# Substitutions at the interface of a binder for a bacterial arylesterase

The target is an arylesterase from Bdellovibrionales, possibly a single domain of it.

Target sequence: MDWKQFAFLLSLSCLVLSGFAKNAEKKTPVISEAKSILFLGDSLTAGYGVADGDSFVDLFKEKIKSNEKLKHLKVINGAVSGSTTASCSQRLKWQLKSKLNVVFIALGANDGLRGLPVKESKKNLEDCIKMAKKSKVEVLMAGMLLPKNYGEKYRKEFSQMYSELVKKYKVKFYPFLLKDVGGVSNLNQADGIHPNEKGHKIIFKNIYPFLEGSL

Starting binder sequence: MKKWRLEIYFYYENKPPIHEEVIGENLEEALEKAKEVLKKHEGEIYKYISILASAVEEPWKKIPVLLPGPDILTEEKIDELLEEVKKKVKENE

Predicted starting complex, target first:
Amino acid sequence: MDWKQFAFLLSLSCLVLSGFAKNAEKKTPVISEAKSILFLGDSLTAGYGVADGDSFVDLFKEKIKSNEKLKHLKVINGAVSGSTTASCSQRLKWQLKSKLNVVFIALGANDGLRGLPVKESKKNLEDCIKMAKKSKVEVLMAGMLLPKNYGEKYRKEFSQMYSELVKKYKVKFYPFLLKDVGGVSNLNQADGIHPNEKGHKIIFKNIYPFLEGSL
Amino acid sequence: MKKWRLEIYFYYENKPPIHEEVIGENLEEALEKAKEVLKKHEGEIYKYISILASAVEEPWKKIPVLLPGPDILTEEKIDELLEEVKKKVKENE
């Protein structure tokens, strides 16, 4: 093997090393951020009066650990007991300081229970939905139904608030968060309005297909 | 005879809402206590005031009453609001 062949083999080794270095640089791991969902609700979403781990949001967090699609999803419970729709935009704005992919809005129950003007509640939810969409955050929303003693007119306006926003903004919608739980005494605490542990299990079982199918 | 709870929610244009609660041994006592609470806010500019009435033994049967605004809270408006609470509680009995 003469000097020219030796220099060629040495030159080829340099090209191969250069090629490996380029491939190594291209293969630098991309740190993927986990997707996140914010639960933006009230006492029902906060798990008022039940132990940590027993709320429907806690049950969701536990369930997704065994779901290959969802096991890396970051679940943020940003619920505040007693809150109305008026807090929606400010609380969402705070959470948008970090990466957020999905918001689950579960507000309006306290607005309705307190008989607040539906037009104001609708505007608050609308502003919140617009903020989420402007920030490329997908919106899921849960609705509520009011007891019959609130009168037909107010109950209809309250229900139409949700349906009108869903239609206008094409929001994925779960119509009644308290389905099978609202008004069932053994599924609620002594106040008759806040679900107990058993009530939260039913809420979770009912809403999980919606959450899974939306994510 | 029944104990009554009146939950009083004060809403404002430019500050956080305030929540107060009173319990009376009967509706009249609850209304008197609610009047004392509301008078502490006399002269304020409110957006809405909501009173949520319920018998203590039936906490799920809430009766809401709204004082519309925005307006200045006067003794006359306090009396009108509490009279409407009394009227709506009687209508639900």

Every structure here, and every verdict on whether a change helps or hurts binding, comes from computation; none has been checked by experiment.

## 1. Y9W, S50N and P59M

The starting design is the first reference. This step makes three substitutions in the binder: Y to W at position 9, S to N at position 50 and P to M at position 59. Y9, on the first strand, lies against the target's R114. S50, on the third strand, uses its side chain to hydrogen-bond to the backbone of R114. P59, in a loop, rests on the target's D191.

One would expect the triple variant to bind the target much more weakly than the reference, which therefore stays in place. The model no longer settles on a reliable placement for the binder, so the new contacts can't be read. Added bulk may be part of the problem, since W and N are both larger than the residues they replace, but the three changes can't be separated.

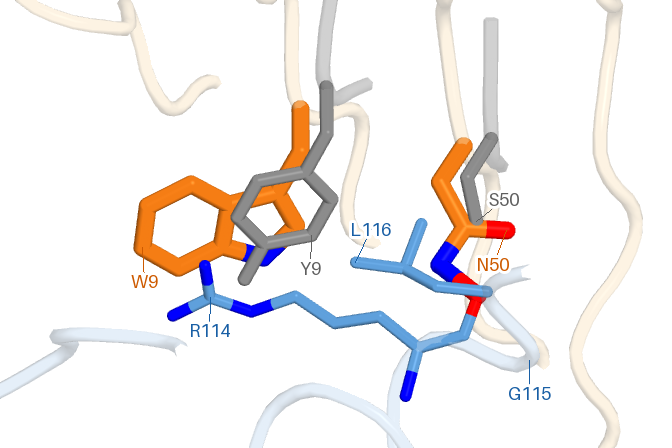
Close-up of Y9W and S50N near target residues R114, G115 and L116, with the old side chains in gray, the new ones in orange and the target in blue. The close-ups each come from a single predicted structure, whose polar contacts are dashed; some don't hold up in repeat predictions, and the text doesn't count them.

## 2. Y11I, K62F and L66S

Here the binder changes from Y to I at position 11, K to F at position 62 and L to S at position 66. Y11, on the first strand, hydrogen-bonds to the target's R114 and packs against L116. K62, in a loop, contributes a hydrogen bond from its backbone to N149. L66, on the fourth strand, covers P117.

Binding verdict for the three together: much worse, by prediction, and the reference is unchanged. The interface is not modelled with any confidence. Two of the losses are easy to picture: isoleucine has no polar group to hydrogen-bond with R114, and serine offers P117 little nonpolar surface. How much each matters is unresolved.

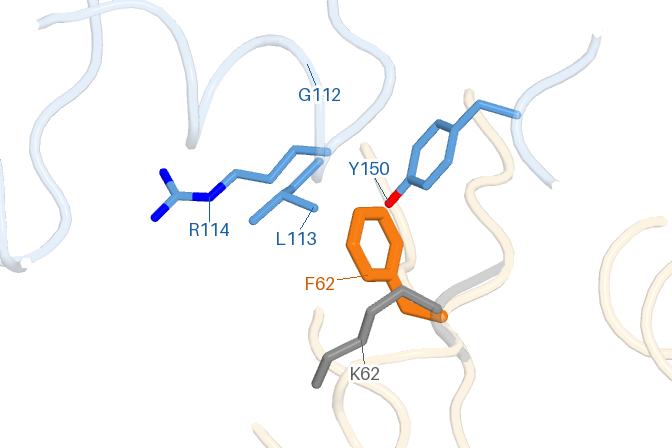
Close-up of K62F, laid onto the earlier design's pose, near target residues G112, L113, R114 and Y150.

## 3. Y9F and W60E

Two substitutions are made in the reference: Y to F at position 9 and W to E at position 60. Y9 packs on the target's R114, as before. W60 sits in the loop that follows the third strand, where its side chain lies against G192.

The modelling makes this binder far less sticky toward the target, and the reference stands. No dependable contacts remain to compare. The change at 60 swaps a large aromatic for a charged side chain close to the target's acidic D191, which could plausibly hurt, though this pair alone doesn't show which substitution is responsible.

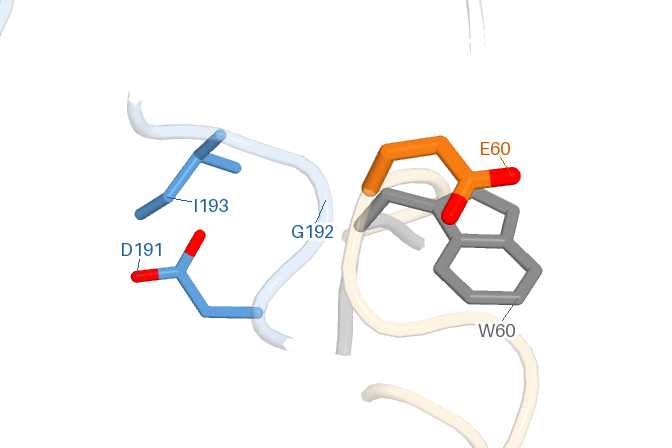
Close-up of W60E near target residues D191, G192 and I193.

## 4. P64A and L66F

Both substitutions fall on the binder's fourth strand: P to A at position 64 and L to F at position 66. P64 packs against the target's G115 and Y150, while L66 covers P117.

In the double variant, recognition of the target is predicted to be much poorer, so the reference carries on. The binder's position on the target becomes uncertain. Alanine is smaller than proline and phenylalanine larger than leucine, so a likely reading is that this strand fits the target closely enough to resist changes in size.

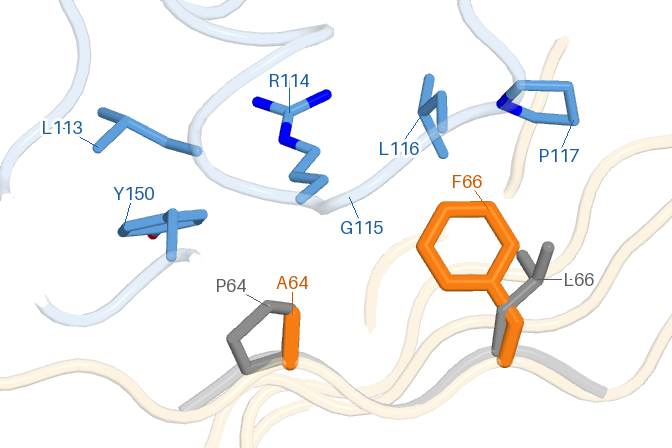
Close-up of P64A and L66F, laid onto the earlier design's pose, near target residues R114, G115, L116, P117 and Y150.

## 5. K47R, S50W and L66Y

This step changes K to R at position 47, S to W at position 50 and L to Y at position 66. K47, on the third strand, forms a salt bridge with the target's E120. S50 hydrogen-bonds through its side chain to the backbone of R114, and L66 packs on P117.

With these three changes, the binder is expected to bind the target far less readily than the reference, which is kept. The model gives no trustworthy arrangement of the interface. Arginine keeps the positive charge that E120 calls for, so suspicion falls more naturally on the large aromatics replacing S50 and L66. That remains an inference, because the changes arrive together.

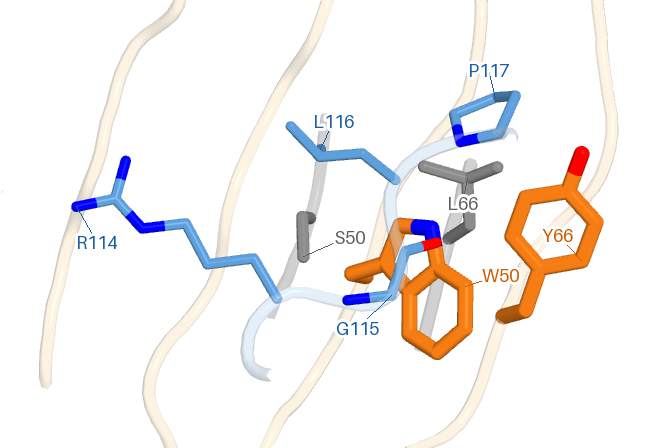
Close-up of S50W and L66Y near target residues R114, G115, L116 and P117.

## 6. Y11R and P64E

The binder now takes Y to R at position 11 and P to E at position 64. Y11 both hydrogen-bonds to the target's R114 and packs on L116. P64 lies against G115 and Y150.

One would expect this variant to bind much more weakly than the reference, which is retained. Its pose is too uncertain to yield contacts. At position 11 an arginine would bring positive charge toward the target's own R114, a probable source of repulsion. The glutamate's contribution can't be told apart from it.

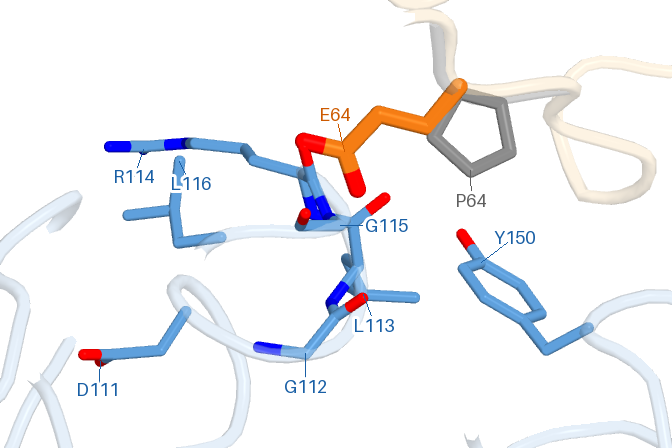
Close-up of P64E, laid onto the earlier design's pose, near target residues R114, G115, L116 and Y150.

## 7. Y11K, Y48F and L66I

Three positions change: Y to K at 11, Y to F at 48 and L to I at 66. Y11 has its hydrogen bond to the target's R114 and its packing on L116. Y48, on the third strand, and L66, on the fourth, both pack on P117.

Binding verdict for the trio: predicted to be much worse, leaving the reference as it was. No firm interface emerges from the model. The changes at 48 and 66 keep nonpolar character, whereas lysine at 11 again places positive charge near R114, so charge repulsion is a reasonable suspect without being an isolated cause.

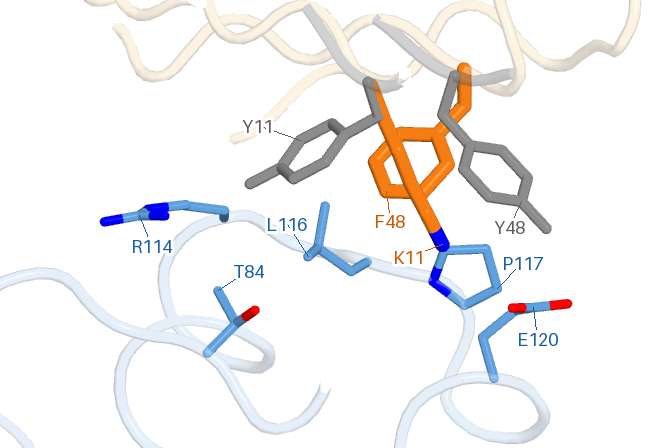
Close-up of Y11K and Y48F, laid onto the earlier design's pose, near target residues R114, L116, P117 and E120.

## 8. K90E

This is a single substitution, K to E at position 90, on the binder's second helix. K90 makes no lasting contact with the target.

The computed effect is to make the binder less sticky toward the target; the loss is plain but not drastic, and the reference stays. E90 makes no lasting contact either. The substitution reverses a charge, but the contacts don't explain why that should matter here.

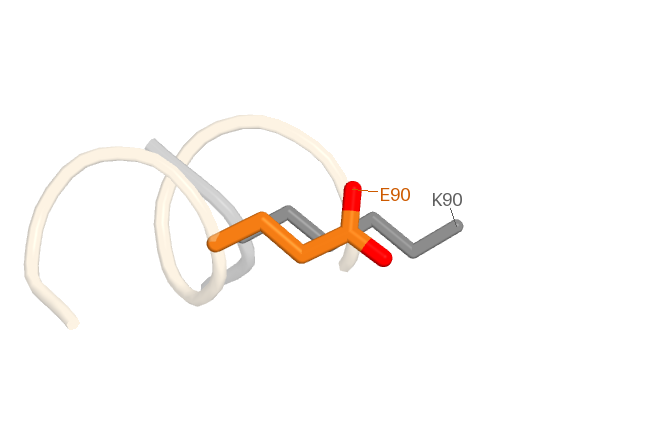
Close-up of K90E, with no target residue near enough to be drawn.

## 9. Y48Q

Another single substitution changes Y to Q at position 48, on the third strand, where the tyrosine packs on the target's P117.

In the Y48Q variant, recognition of the target is predicted to be much poorer, and the reference holds. The binder can't be placed with confidence. With nothing else altered, the loss belongs to this position. Glutamine is polar and lacks an aromatic ring, so it probably makes a poor partner for P117.

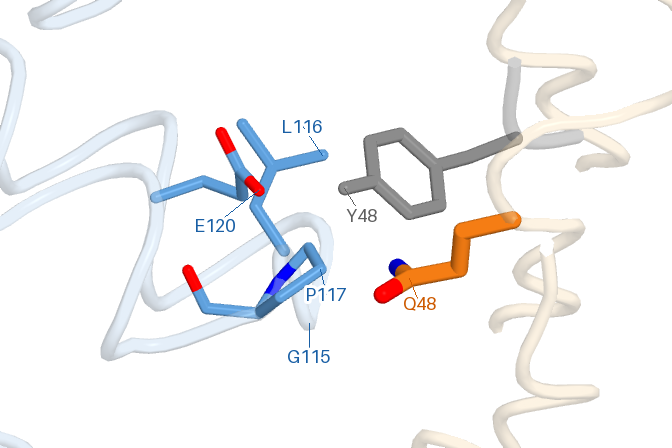
Close-up of Y48Q near target residues G115, L116, P117 and E120.

## 10. P68R and E84R

Two arginines enter the binder: P to R at position 68, on the fourth strand, and E to R at position 84, on the second helix. In the reference, neither residue touches the target steadily.

With both in place, the binder is predicted to bind the target more readily, and this design becomes the new reference. R68 now packs on the target's P117, while R84 still makes no steady contact. The long arginine side chain at 68 may help by covering more of P117, but the two substitutions aren't tested apart.

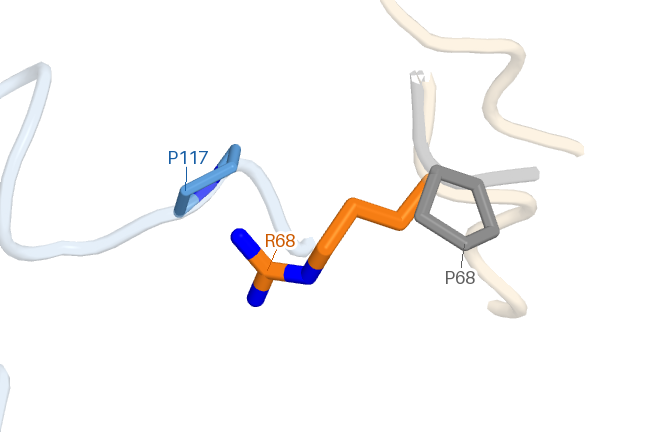
Close-up of P68R near target residue P117.

## 11. P64D and R68Y

Working from the new reference, this step changes P to D at position 64 and R to Y at position 68. P64 packs on the target's G115 and Y150, and R68 on P117.

One would expect this variant to bind the target much more weakly than the reference, which remains. The model loses a clear view of the interface. Aspartate's charge might have been thought to suit nearby R114, but it is a small polar group in place of a nonpolar one that packs on G115 and Y150. That loss may weigh more, though the change at 68 also counts.

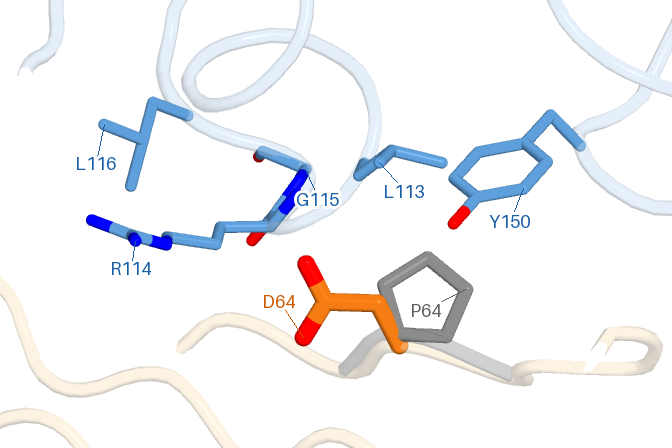
Close-up of P64D, laid onto the earlier design's pose, near target residues R114, G115, L116 and Y150.

## 12. Y9F

Y to F at position 9 returns, this time alone and on the current reference. Y9 packs on the target's R114.

Binding verdict for Y9F: improved, by prediction, and the variant becomes the reference. F9 still packs on R114, and the binder's P64 now reaches R114 as well. The substitution keeps the aromatic ring and removes a hydroxyl, so a less polar surface against R114 may be what helps. It also makes Y9F an unlikely main culprit in step 3, although the background there was different.

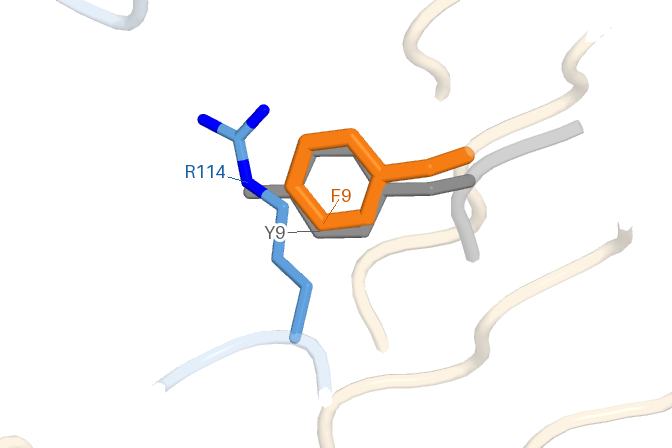
Close-up of Y9F near target residue R114.

## 13. K47V, I63A and P64R

This step combines K to V at position 47, I to A at position 63 and P to R at position 64. K47 holds its salt bridge with the target's E120. I63, on the fourth strand, makes only marginal contact with N149. P64 now packs on R114, G115 and Y150.

The prediction is a binder far less sticky toward the target, so the reference is kept. No reliable contacts survive. Valine can't form a salt bridge with E120, and arginine at 64 sets positive charge beside R114. Either could contribute, and the combination doesn't say which dominates.

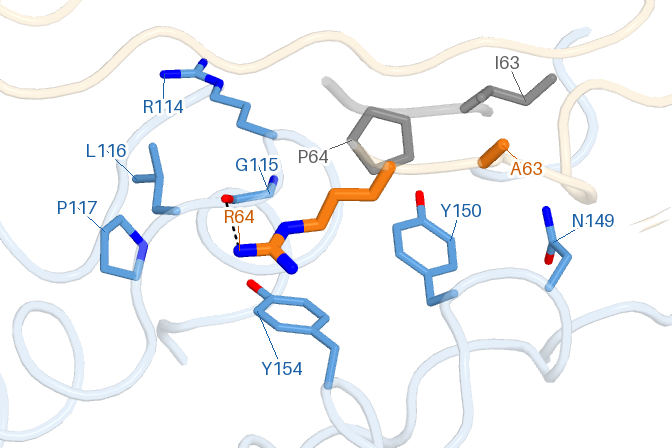
Close-up of I63A and P64R near target residues R114, G115, N149 and Y150.

## 14. E42K

A single loop substitution changes E to K at position 42. E42 has no steady contact with the target.

In the E42K variant, recognition of the target is predicted to be intact, about equal to the reference, which is not replaced. K42 makes no steady contact either, which fits the absence of any clear effect even though the charge is reversed.

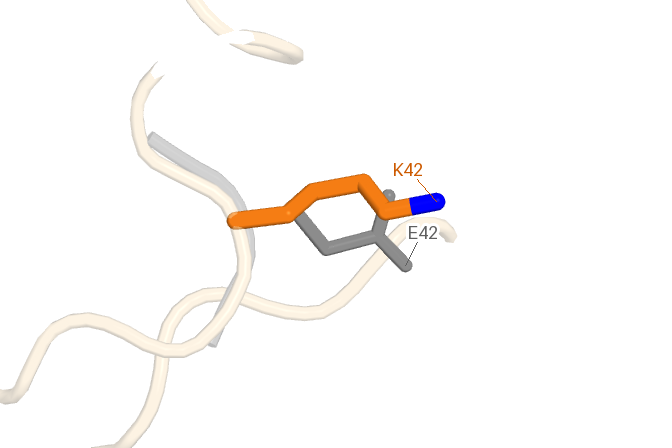
Close-up of E42K, with no target residue near enough to be drawn.

## 15. P59I

P to I at position 59 is tested alone. The proline sits in a loop and packs on the target's D191.

With isoleucine there, the binder is predicted to bind the target far less readily, and the reference stays. Its placement becomes unreliable. Both residues are nonpolar, so polarity is not the issue; proline's rigidity may help hold the loop in shape, something isoleucine can't reproduce.

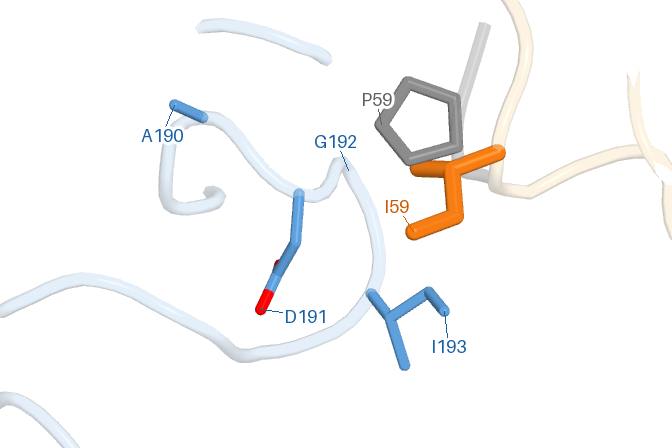
Close-up of P59I near target residues A190, D191, G192 and I193.

## 16. P17E, E42K and L81Y

Three substitutions go into the reference: P to E at position 17, in a loop, E to K at position 42, also in a loop, and L to Y at position 81, on the second helix. None of the original residues touches the target steadily.

One would expect this variant to bind the target more tightly than the reference, and it takes over that role. E17 now forms a salt bridge with the target's R114, while K42 and Y81 remain without steady contacts. The new pairing of opposite charges is the likeliest source of the gain. E42K made no clear difference alone, but L81Y has not been tested separately.

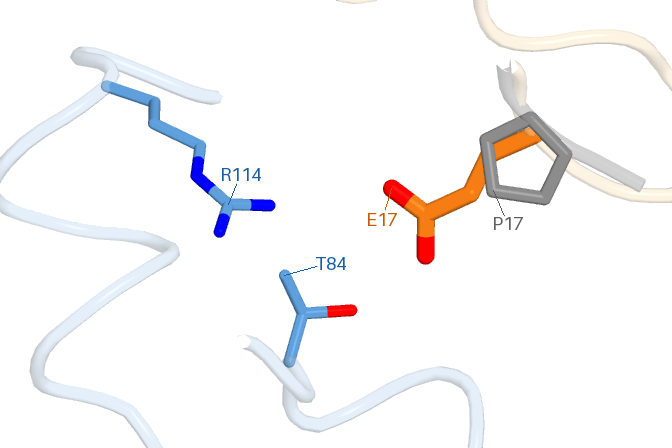
Close-up of P17E near target residues T84 and R114.

## 17. F9Y, K47R and P59Y

From this reference, F goes back to Y at position 9, K becomes R at position 47 and P becomes Y at position 59. F9 packs on the target's R114, K47 forms a salt bridge with E120, and P59 packs on D191.

Binding verdict for the three: plainly worse, by prediction, so the reference is unchanged. Yet the contacts persist: Y9 still packs on R114, R47 keeps the salt bridge, and Y59 touches I193 as well as D191. The contacts therefore don't account for the loss. Restoring the hydroxyl at 9 and losing the rigid proline at 59 are both plausible contributors.

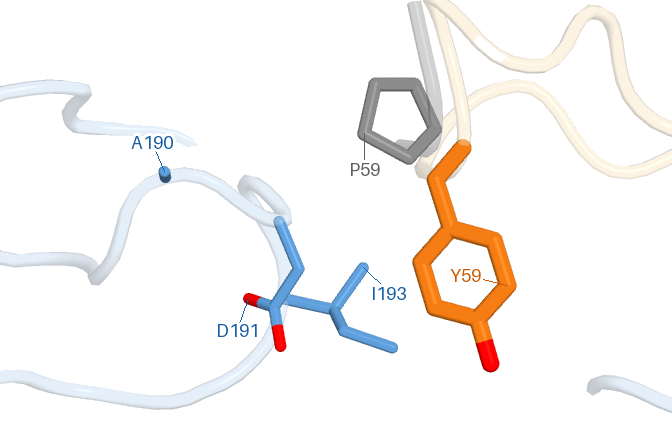
Close-up of P59Y near target residues A190, D191 and I193.

## The overall best design

The best design is the one from step 16. It is predicted to bind far better than the starting design, with a confidently modelled interface. It differs from the start by Y9F, P17E, E42K, P68R, L81Y and E84R.

Final binder sequence: MKKWRLEIFFYYENKPEIHEEVIGENLEEALEKAKEVLKKHKGEIYKYISILASAVEEPWKKIPVLLRGPDILTEEKIDEYLERVKKKVKENE

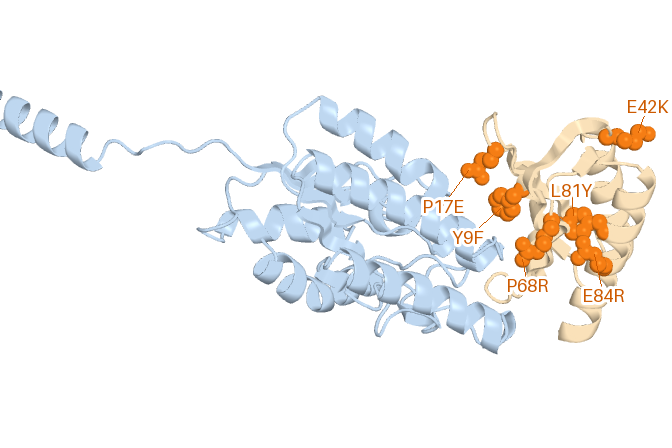
The whole final complex, with the target in pale blue, the binder in pale orange and the side chains that differ from the start as orange spheres.

## What this target wants from a binder

The predictions favor a binder organized around the target's R114. Position 9 wants an aromatic side chain, with F preferred to Y; W appeared only in a failed combination. Position 17 favors an acid that can pair with R114. Y11 both hydrogen-bonds to R114 and packs on L116, and I, R and K all accompanied large losses there, though never alone. S50 reaches the backbone of R114, and neither N nor W was tolerated in the combinations tried.

Around P117, the clearest lesson is to keep an aromatic at position 48 and avoid Q. L66 is best left as leucine, since S, F, Y and I all came with large losses, albeit in company. Arginine at 68 is favored, with its partner at 84 sharing any credit. P64 serves R114, G115 and Y150; A, E, D and R there all belonged to failing combinations, so proline is the safer choice.

At the edges, position 47 should carry a positive charge for E120, with K the safer option. P59 should stay proline beside D191: I fails alone, and M and Y fare poorly in combinations. W60 is worth keeping against G192, and E is best avoided there. Finally, a lack of contact doesn't guarantee freedom: E42K is neutral, but K90E is predicted to weaken binding for reasons the interface doesn't reveal.